# Substitutions in a minibinder against a DUF1330 protein

The target was a DUF1330 domain-containing protein from Rhodobacterales, or possibly one domain of it.

Target sequence: MTVRVFALTTLNPNQTEALSTYMATTSPLLEQAKARVVQTYTIASTMIGATVPNTITIVEYPDMDAVNSVFQSAEYGLLREIRAQAFSNYQIAILAD

Starting sequence of the 86-residue binder: SRYERDVEKLEKYINKIKDRKDDEFKNEAKKVLDVLKNPKNTKKERKKQIEEFLKFLTKIKKQGKLTEEESQELAQLLFAIFLDFL

The two are predicted to dock like this:
């Protein structure tokens, strides 16, 4: 059963090296998991509530094992500090069916 | 396509700023755009060139050759293209 993962992100403006490292590390993990970006949205503004991150990305994985192979990997775990540098907001959630 | 639209946005922004930049910037910007626009290049080649261009931007930002606004806009445009590969 395919699993859709919801990502809310905002880039830090001055952290292009961290972004480069993040992209280089995550790209092969996502490829190995057969993950696929199915939708991306840019949020123009927040109308109600706290300021939301400005990019919505929906990524489809074949199953929950594939999701775990990325987010529970040693490689992804080592990214914690780089990710905090590259993104001022970073939230990952699993979408219900 | 989303990819083609995002590459076009990157090209338009580069064209907006490049006349204020040195030849090194112009050469590296042409290189990344040529790789992204050539349909014969693989996803792997395109991803690698985006990563290399981001490293280049980091270098010239430290040298004072890229403003904070330019760095942010370029990074956002390149990240959008990276997401189109997934």
């Amino acid at each position: 059963m395919t699993v859709r993962v919801f990502a809310l992100t905002t880039l830090n403006p001055n952290q292009t090296e961290a972004l480069s490292t993040y992209m280089a590390t995550t790209s092969p993990l996502l490829e190995q998991a057969k993950a696929r970006v199915v939708q991306t949205y840019t949020i123009a503004s927040t109308m109600i509530g706290a300021t939301v991150p400005n990019t919505i990305t929906i990524v489809e994985y074949p199953d929950m094992d594939a999701v775990n192979s990325v987010f529970q990997s040693a490689e992804y775990g080592l990214l914690r500090e780089i990710r905090a540098q590259a993104f001022s907001n970073y939230q990952i959630a699993i979408l219900a069916d | 396509s989303r990819y083609e639209r995002d590459v076009e946005k990157l090209e338009k922004y580069i064209n907006k700023i490049k006349d204020r930049k040195d030849d090194e910037f112009k050469n590296e910007a042409k290189k990344v755009l040529d790789v992204l626009k050539n349909p014969k290049n693989t996803k792997k080649e395109r991803k690698k060139q985006i990563e290399e261009f981001l490293k280049f931007l980091t270098k010239i930002k430290k040298q004072g050759k890229l403003t904070e606004e330019e760095s942010q806009e370029l990074a956002q445009l390149l990240f959008a293209i990276f997401l189109d590969f997934l």

The site combined a helical stretch of the target, from Thr16 to Glu31, with strand residues such as Leu11, Val37 and Thr57 and loop residues such as Pro13, Asn14 and Phe87. All structures and binding effects described here were computed, and none was measured.

Each step tested one substitution in the binder against the reference, meaning the best design up to that point. The reference changed only where stated.

## 1. T58D

Binder Thr58, in helix 3, hydrogen-bonded to target Thr16 and the backbone of Glu17. With aspartate, the design was predicted to bind much more tightly and became the reference. Asp58 lay against both residues and hydrogen-bonded to the Thr16 backbone. A carboxylate probably suits the exposed amides at the start of the target helix, enough to outweigh the like charge of Glu17.

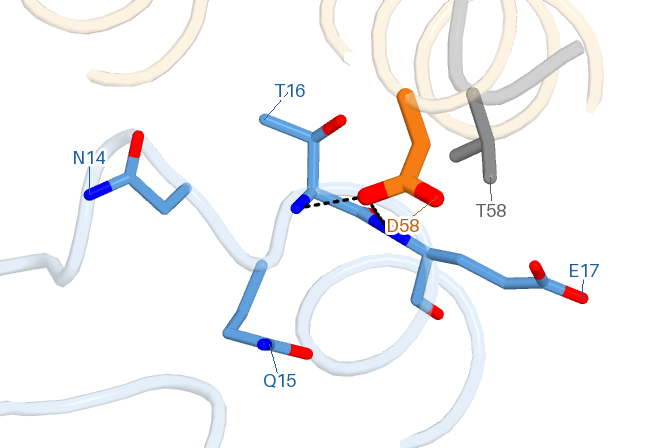
T58D, with the old side chain in gray, the new one in orange and target Asn14, Gln15, Thr16 and Glu17 in blue. Dashes in these pictures mark polar contacts in a single prediction; the discussion ignores those that don't recur across predictions.

## 2. I50K

In binder helix 3, Ile50 rested against target Met23. Lysine was predicted to weaken binding greatly. It only grazed Met23, and binder Glu51 and Leu54 lost their backbone hydrogen bonds to the target. A charged side chain is probably a poor partner for this nonpolar patch.

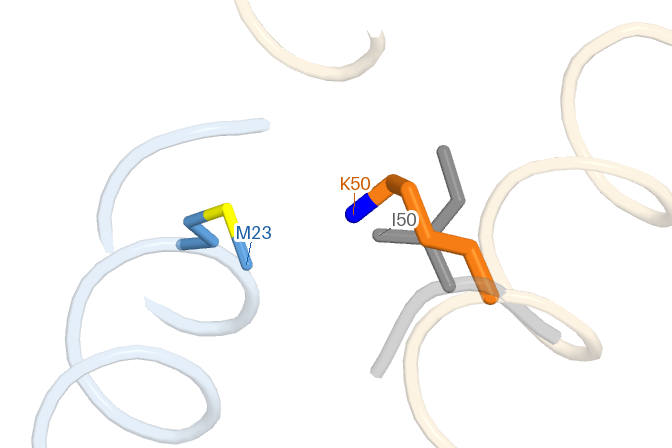
I50K beside target Met23.

## 3. F79I

Phe79, in binder helix 4, sat among target Leu11, Leu19 and Phe87. The isoleucine variant was far less likely to bind, by the model. It could not be placed reliably on the target, so its contacts are unknown. This hydrophobic cluster may need a large aromatic ring to fill it.

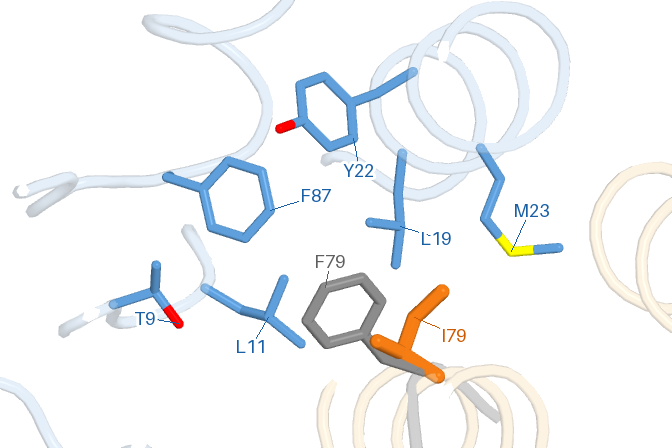
F79I with target residues including Leu11, Leu19, Met23 and Phe87.

## 4. L86I

The binder's terminal residue, Leu86, touched target Leu30 and Val37. Isoleucine strengthened predicted binding by a wide margin and was carried forward. Ile86 kept those contacts, added target Ala35 and Arg36, and formed a backbone-to-backbone hydrogen bond with Val37. Its β-branched shape may favor the extended conformation needed to pair with a strand.

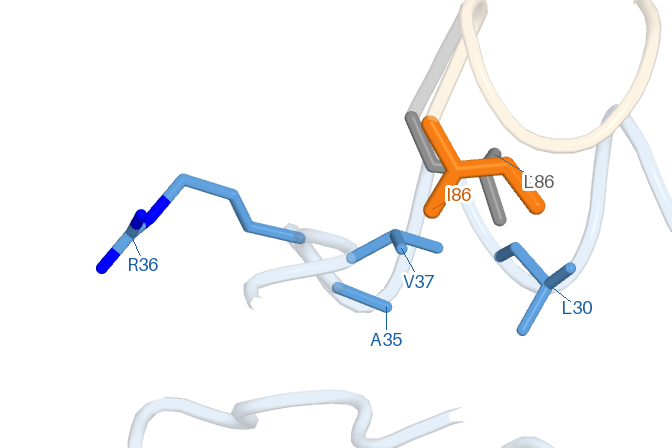
L86I with target Leu30, Ala35, Arg36 and Val37.

## 5. F82H

Binder Phe82, in helix 4, lay across target Met23 and Ser27. With histidine there, the design was predicted to bind much more weakly. His82 retained only Met23, and binder Ile86 lost contact with target Leu30 and Ala35. The smaller, more polar ring probably covered this face of the helix less well.

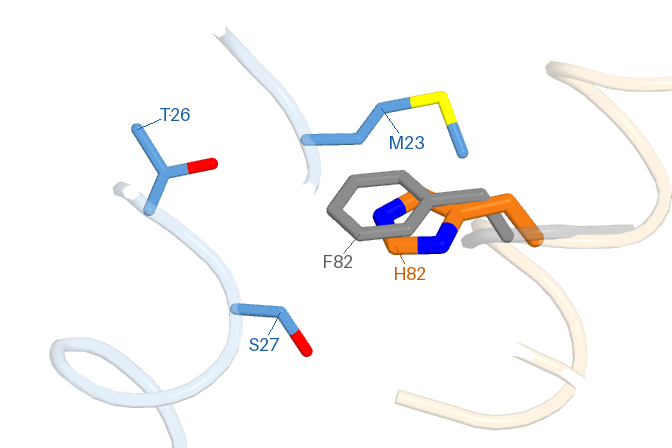
F82H near target Met23, Thr26 and Ser27.

## 6. E68L

Glu68, in binder helix 4, leaned on target Pro13. Leucine left predicted binding about the same. It touched the same proline, suggesting that this peripheral contact depends little on charge.

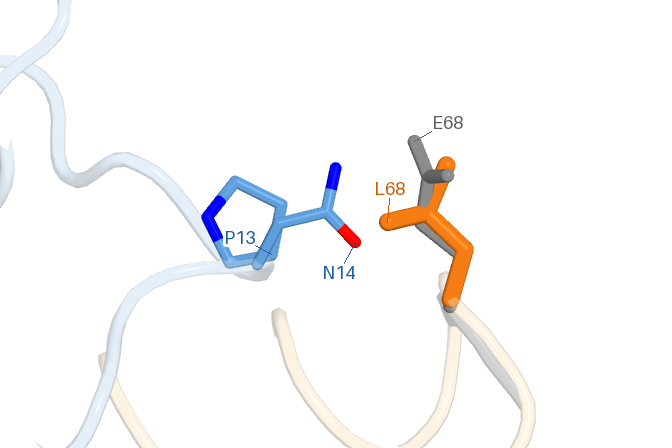
E68L beside target Pro13 and Asn14.

## 7. L54V

From helix 3, binder Leu54 contacted target Thr16, Leu19, Ser20 and Met23, and its backbone hydrogen-bonded to Thr16. Valine made the design far less likely to bind, by the model. Val54 lost that bond and the Leu19 contact, while binder Asp58 lost its bond to the Thr16 backbone. Valine was probably too short to reach Leu19, and it also favors helices less.

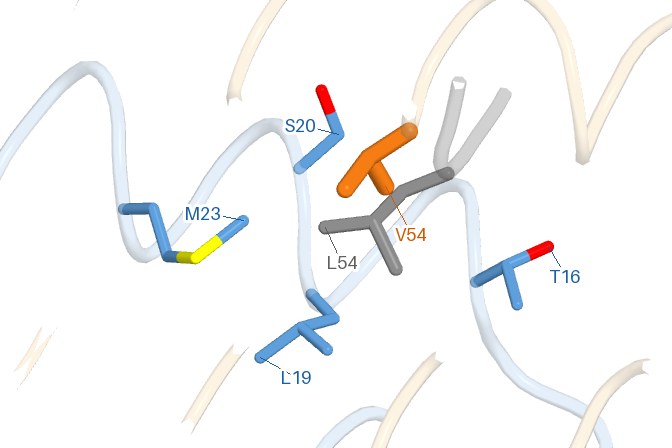
L54V among target Thr16, Leu19, Ser20 and Met23.

## 8. K47R

Binder Lys47, in helix 3, made a hydrogen bond to target Ser27. Arginine was predicted to weaken binding. It touched Ser27 without that bond, and binder Phe82 lost its own contact with the serine. Since the charge was conserved, the bulkier guanidinium group was the likely cause.

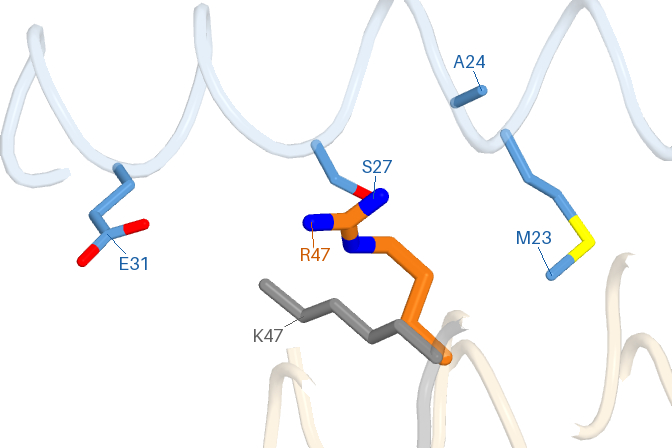
K47R with target Met23, Ala24, Ser27 and Glu31.

## 9. Q76I

Gln76, in binder helix 4, only brushed target Leu11 and Asn54. Predicted binding was essentially unchanged by isoleucine. Ile76 settled against Leu11, but the added nonpolar contact was apparently too small to matter.

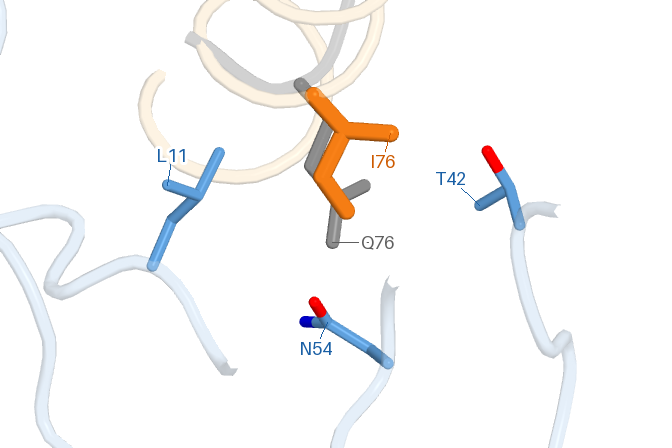
Q76I near target Leu11, Thr42 and Asn54.

## 10. K61G

Binder Lys61, in helix 3, hydrogen-bonded to target Asn14. The glycine variant was predicted to bind more tightly and became the reference. Gly61 hardly reached Asn14, but binder Ser71 now lay against that residue and hydrogen-bonded to its side chain and backbone, giving up a bond to the target Pro13 backbone. Removing the lysine may have freed Asn14 for a better-placed partner.

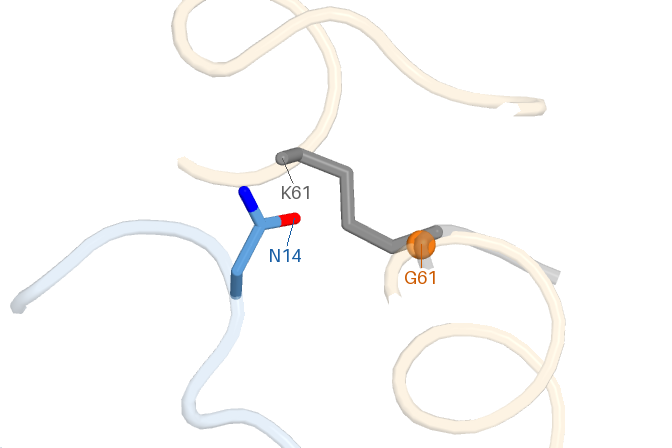
K61G beside target Asn14.

## 11. F82Y

The ring of binder Phe82 covered target Met23 and Ser27. By the model, the tyrosine variant was about as likely to bind as the reference. Tyr82 kept both contacts and hydrogen-bonded to the Met23 backbone, a gain perhaps offset by lost packing at binder Leu83 and Ile86. Taken with F82H, this suggested that a six-membered aromatic ring suits the position.

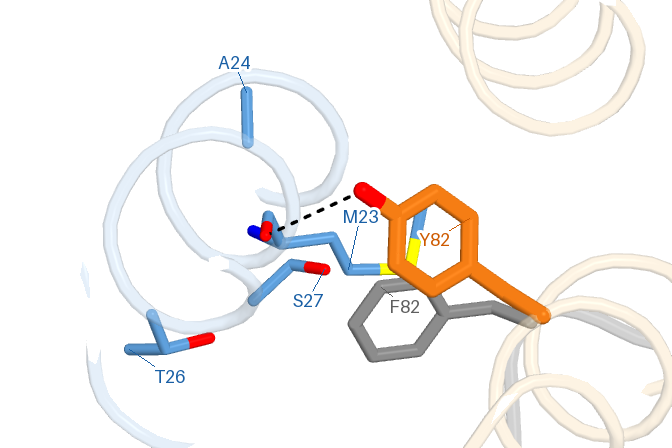
F82Y with target Met23, Ala24, Thr26 and Ser27.

## 12. L54V

This substitution was repeated in the reference carrying Gly61, where binder Leu54 still contacted target Thr16, Leu19, Ser20 and Met23. Predicted binding again fell sharply. Val54 lacked the Leu19 contact and the backbone bond to Thr16, and a new salt bridge from binder Lys62 to target Glu17 did not compensate. The repeat supported a need for leucine's reach.

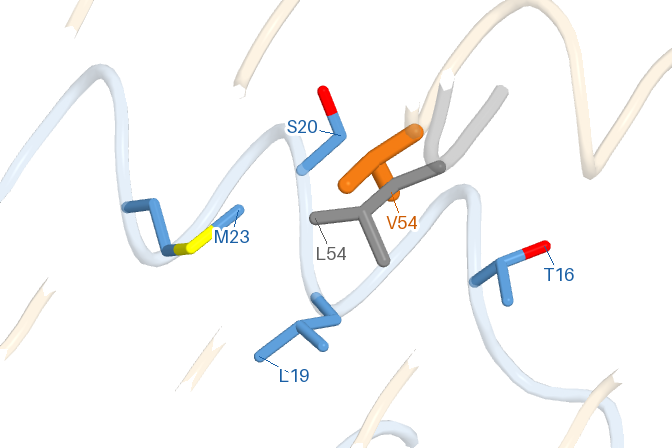
L54V with target Thr16, Leu19, Ser20 and Met23.

## 13. L83F

Leu83, in binder helix 4, rested on the target strand residues Val37 and Thr57. With phenylalanine, the design was predicted to bind more weakly. Phe83 kept only Val37, and binder Gln76 lost contact with target Leu11. The larger, rigid ring probably fitted the strand surface less closely.

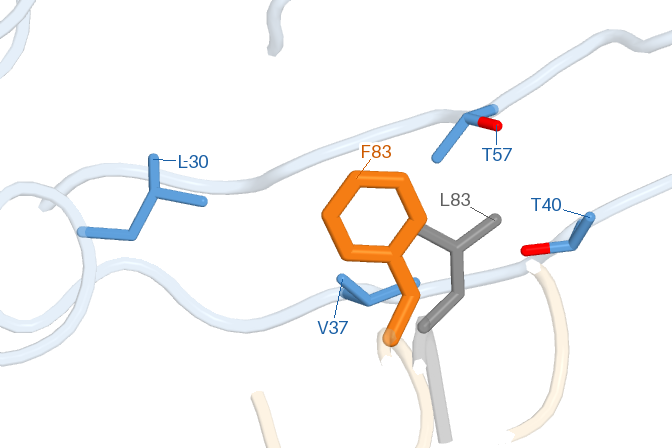
L83F near target Leu30, Val37, Thr40 and Thr57.

## 14. F85L

Binder Phe85, in helix 4, had no persistent contact with the target. Leucine made no appreciable difference to predicted binding. It likewise stayed off the target, which may explain the tolerance, although some contacts elsewhere were lost, including the backbone bond between binder Ile86 and target Val37.

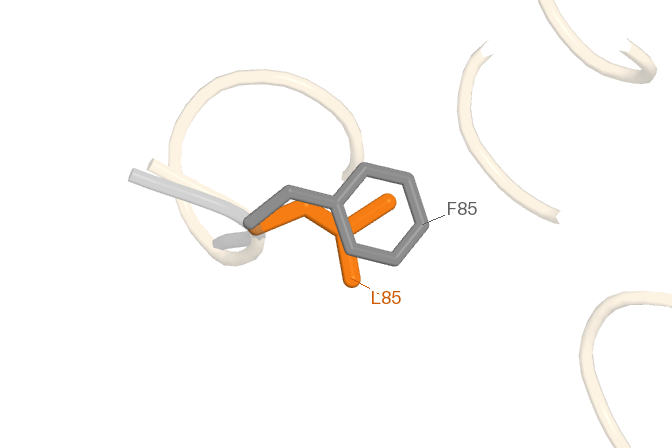
F85L, with no target residue close enough to be drawn.

## 15. E51F

In helix 3, binder Glu51 touched target Ala24 and hydrogen-bonded through its own backbone to Ser20. The phenylalanine variant was predicted to bind about as tightly as the reference. Phe51 preserved both interactions and added target Met23, while binder Phe79 lost contact with target Leu19. These changes may have cancelled out.

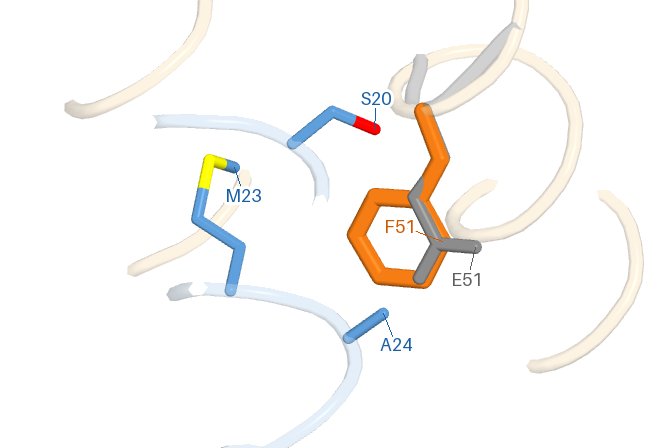
E51F with target Ser20, Met23 and Ala24.

## 16. D58L

Binder Asp58 lay against target Thr16 and Glu17 and hydrogen-bonded to the backbone of each. Leucine was predicted to weaken binding severely. Leu58 merely touched Glu17, and binder Glu51 and Leu54 also lost their backbone bonds to the target. Leucine's side chain cannot accept hydrogen bonds, so the result fitted a helix-capping role for aspartate.

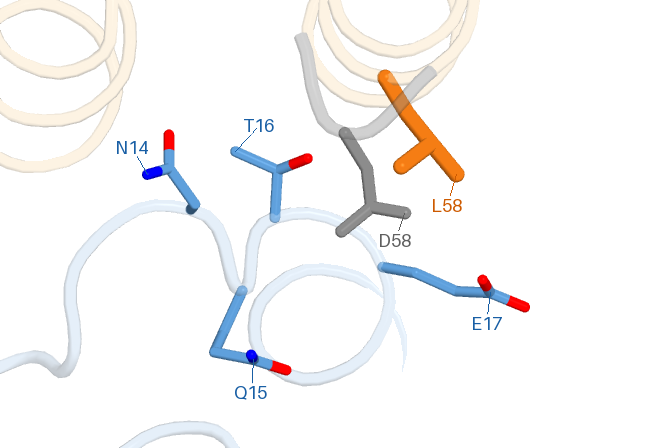
D58L near target Asn14, Gln15, Thr16 and Glu17.

## 17. E51M

Binder Glu51 contacted target Ala24, with its backbone bonded to Ser20. Methionine had little effect on predicted binding. Like phenylalanine, it kept these interactions and reached target Met23. The position was probably tolerant because its hydrogen bond did not involve the side chain.

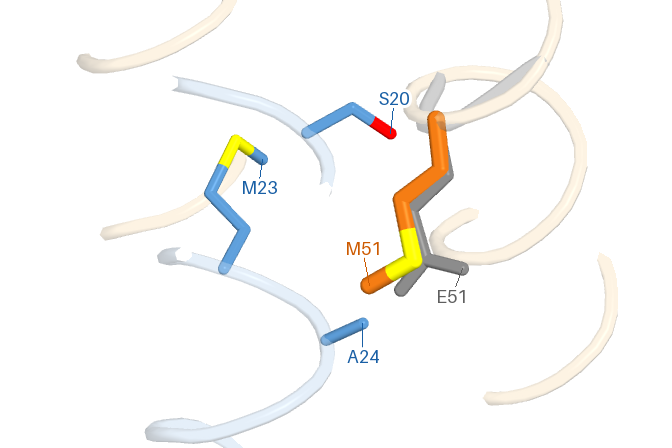
E51M beside target Ser20, Met23 and Ala24.

## 18. A75L

Ala75, in binder helix 4, made only glancing contact with target Leu11, Thr16 and Leu19. By the model, the leucine variant was much less likely to bind. Leu75 pressed against Thr16 and Leu19, but binder Glu51 lost its target contacts and binder Leu54 its backbone bond to Thr16. The extra bulk probably wedged helix 3 away from the target.

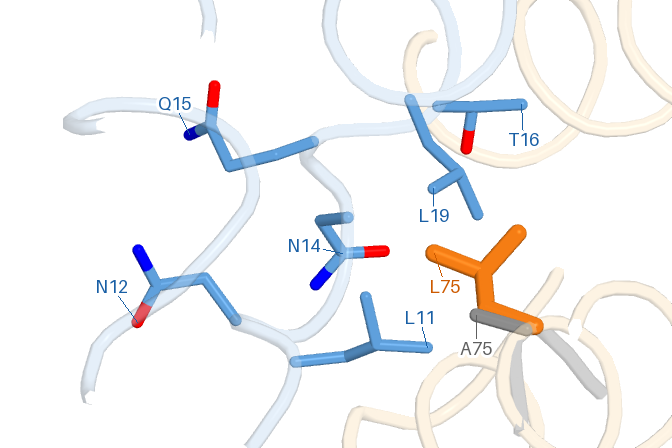
A75L with target residues including Leu11, Thr16 and Leu19.

## The final design and what the target favors

The best design carried T58D, L86I and K61G. It was predicted to bind far more tightly than the starting design, and its interface was modelled with confidence.

Final sequence: SRYERDVEKLEKYINKIKDRKDDEFKNEAKKVLDVLKNPKNTKKERKKQIEEFLKFLDKIGKQGKLTEEESQELAQLLFAIFLDFI

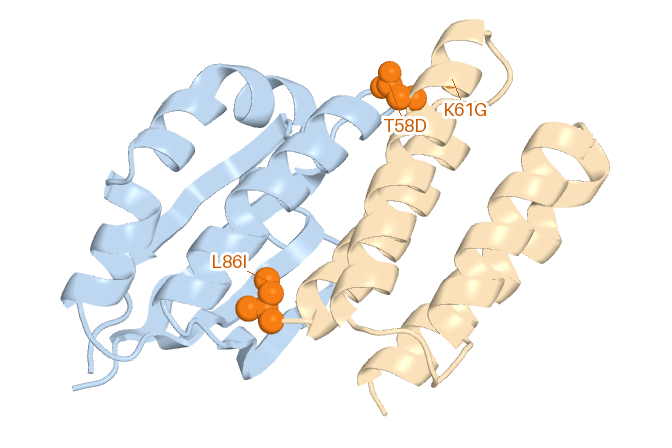
The final complex, with the target in pale blue, the binder in pale orange and the side chains that differ from the start as orange spheres.

The predictions favored a closely fitted nonpolar core over target Leu11, Leu19 and Met23. On the binder, this meant leucine at 54, phenylalanine at 79, phenylalanine or tyrosine at 82, isoleucine over lysine at 50, and a small alanine at 75. Against the target strands around Val37, binder Leu83 and Ile86 were preferred.

Among the binder's polar contacts, the model favored aspartate at 58 to bond with the target backbone at Thr16 and Glu17, lysine at 47 for target Ser27, and serine at 71 for target Asn14, accompanied by glycine at 61. Binder positions 51, 68, 76 and 85 accepted the nonpolar replacements tried, without predicted gain.

The predictions argued against shrinking binder residues 54, 79 or 82, enlarging 47, 75 or 83, placing a positive charge at 50, or making 58 nonpolar.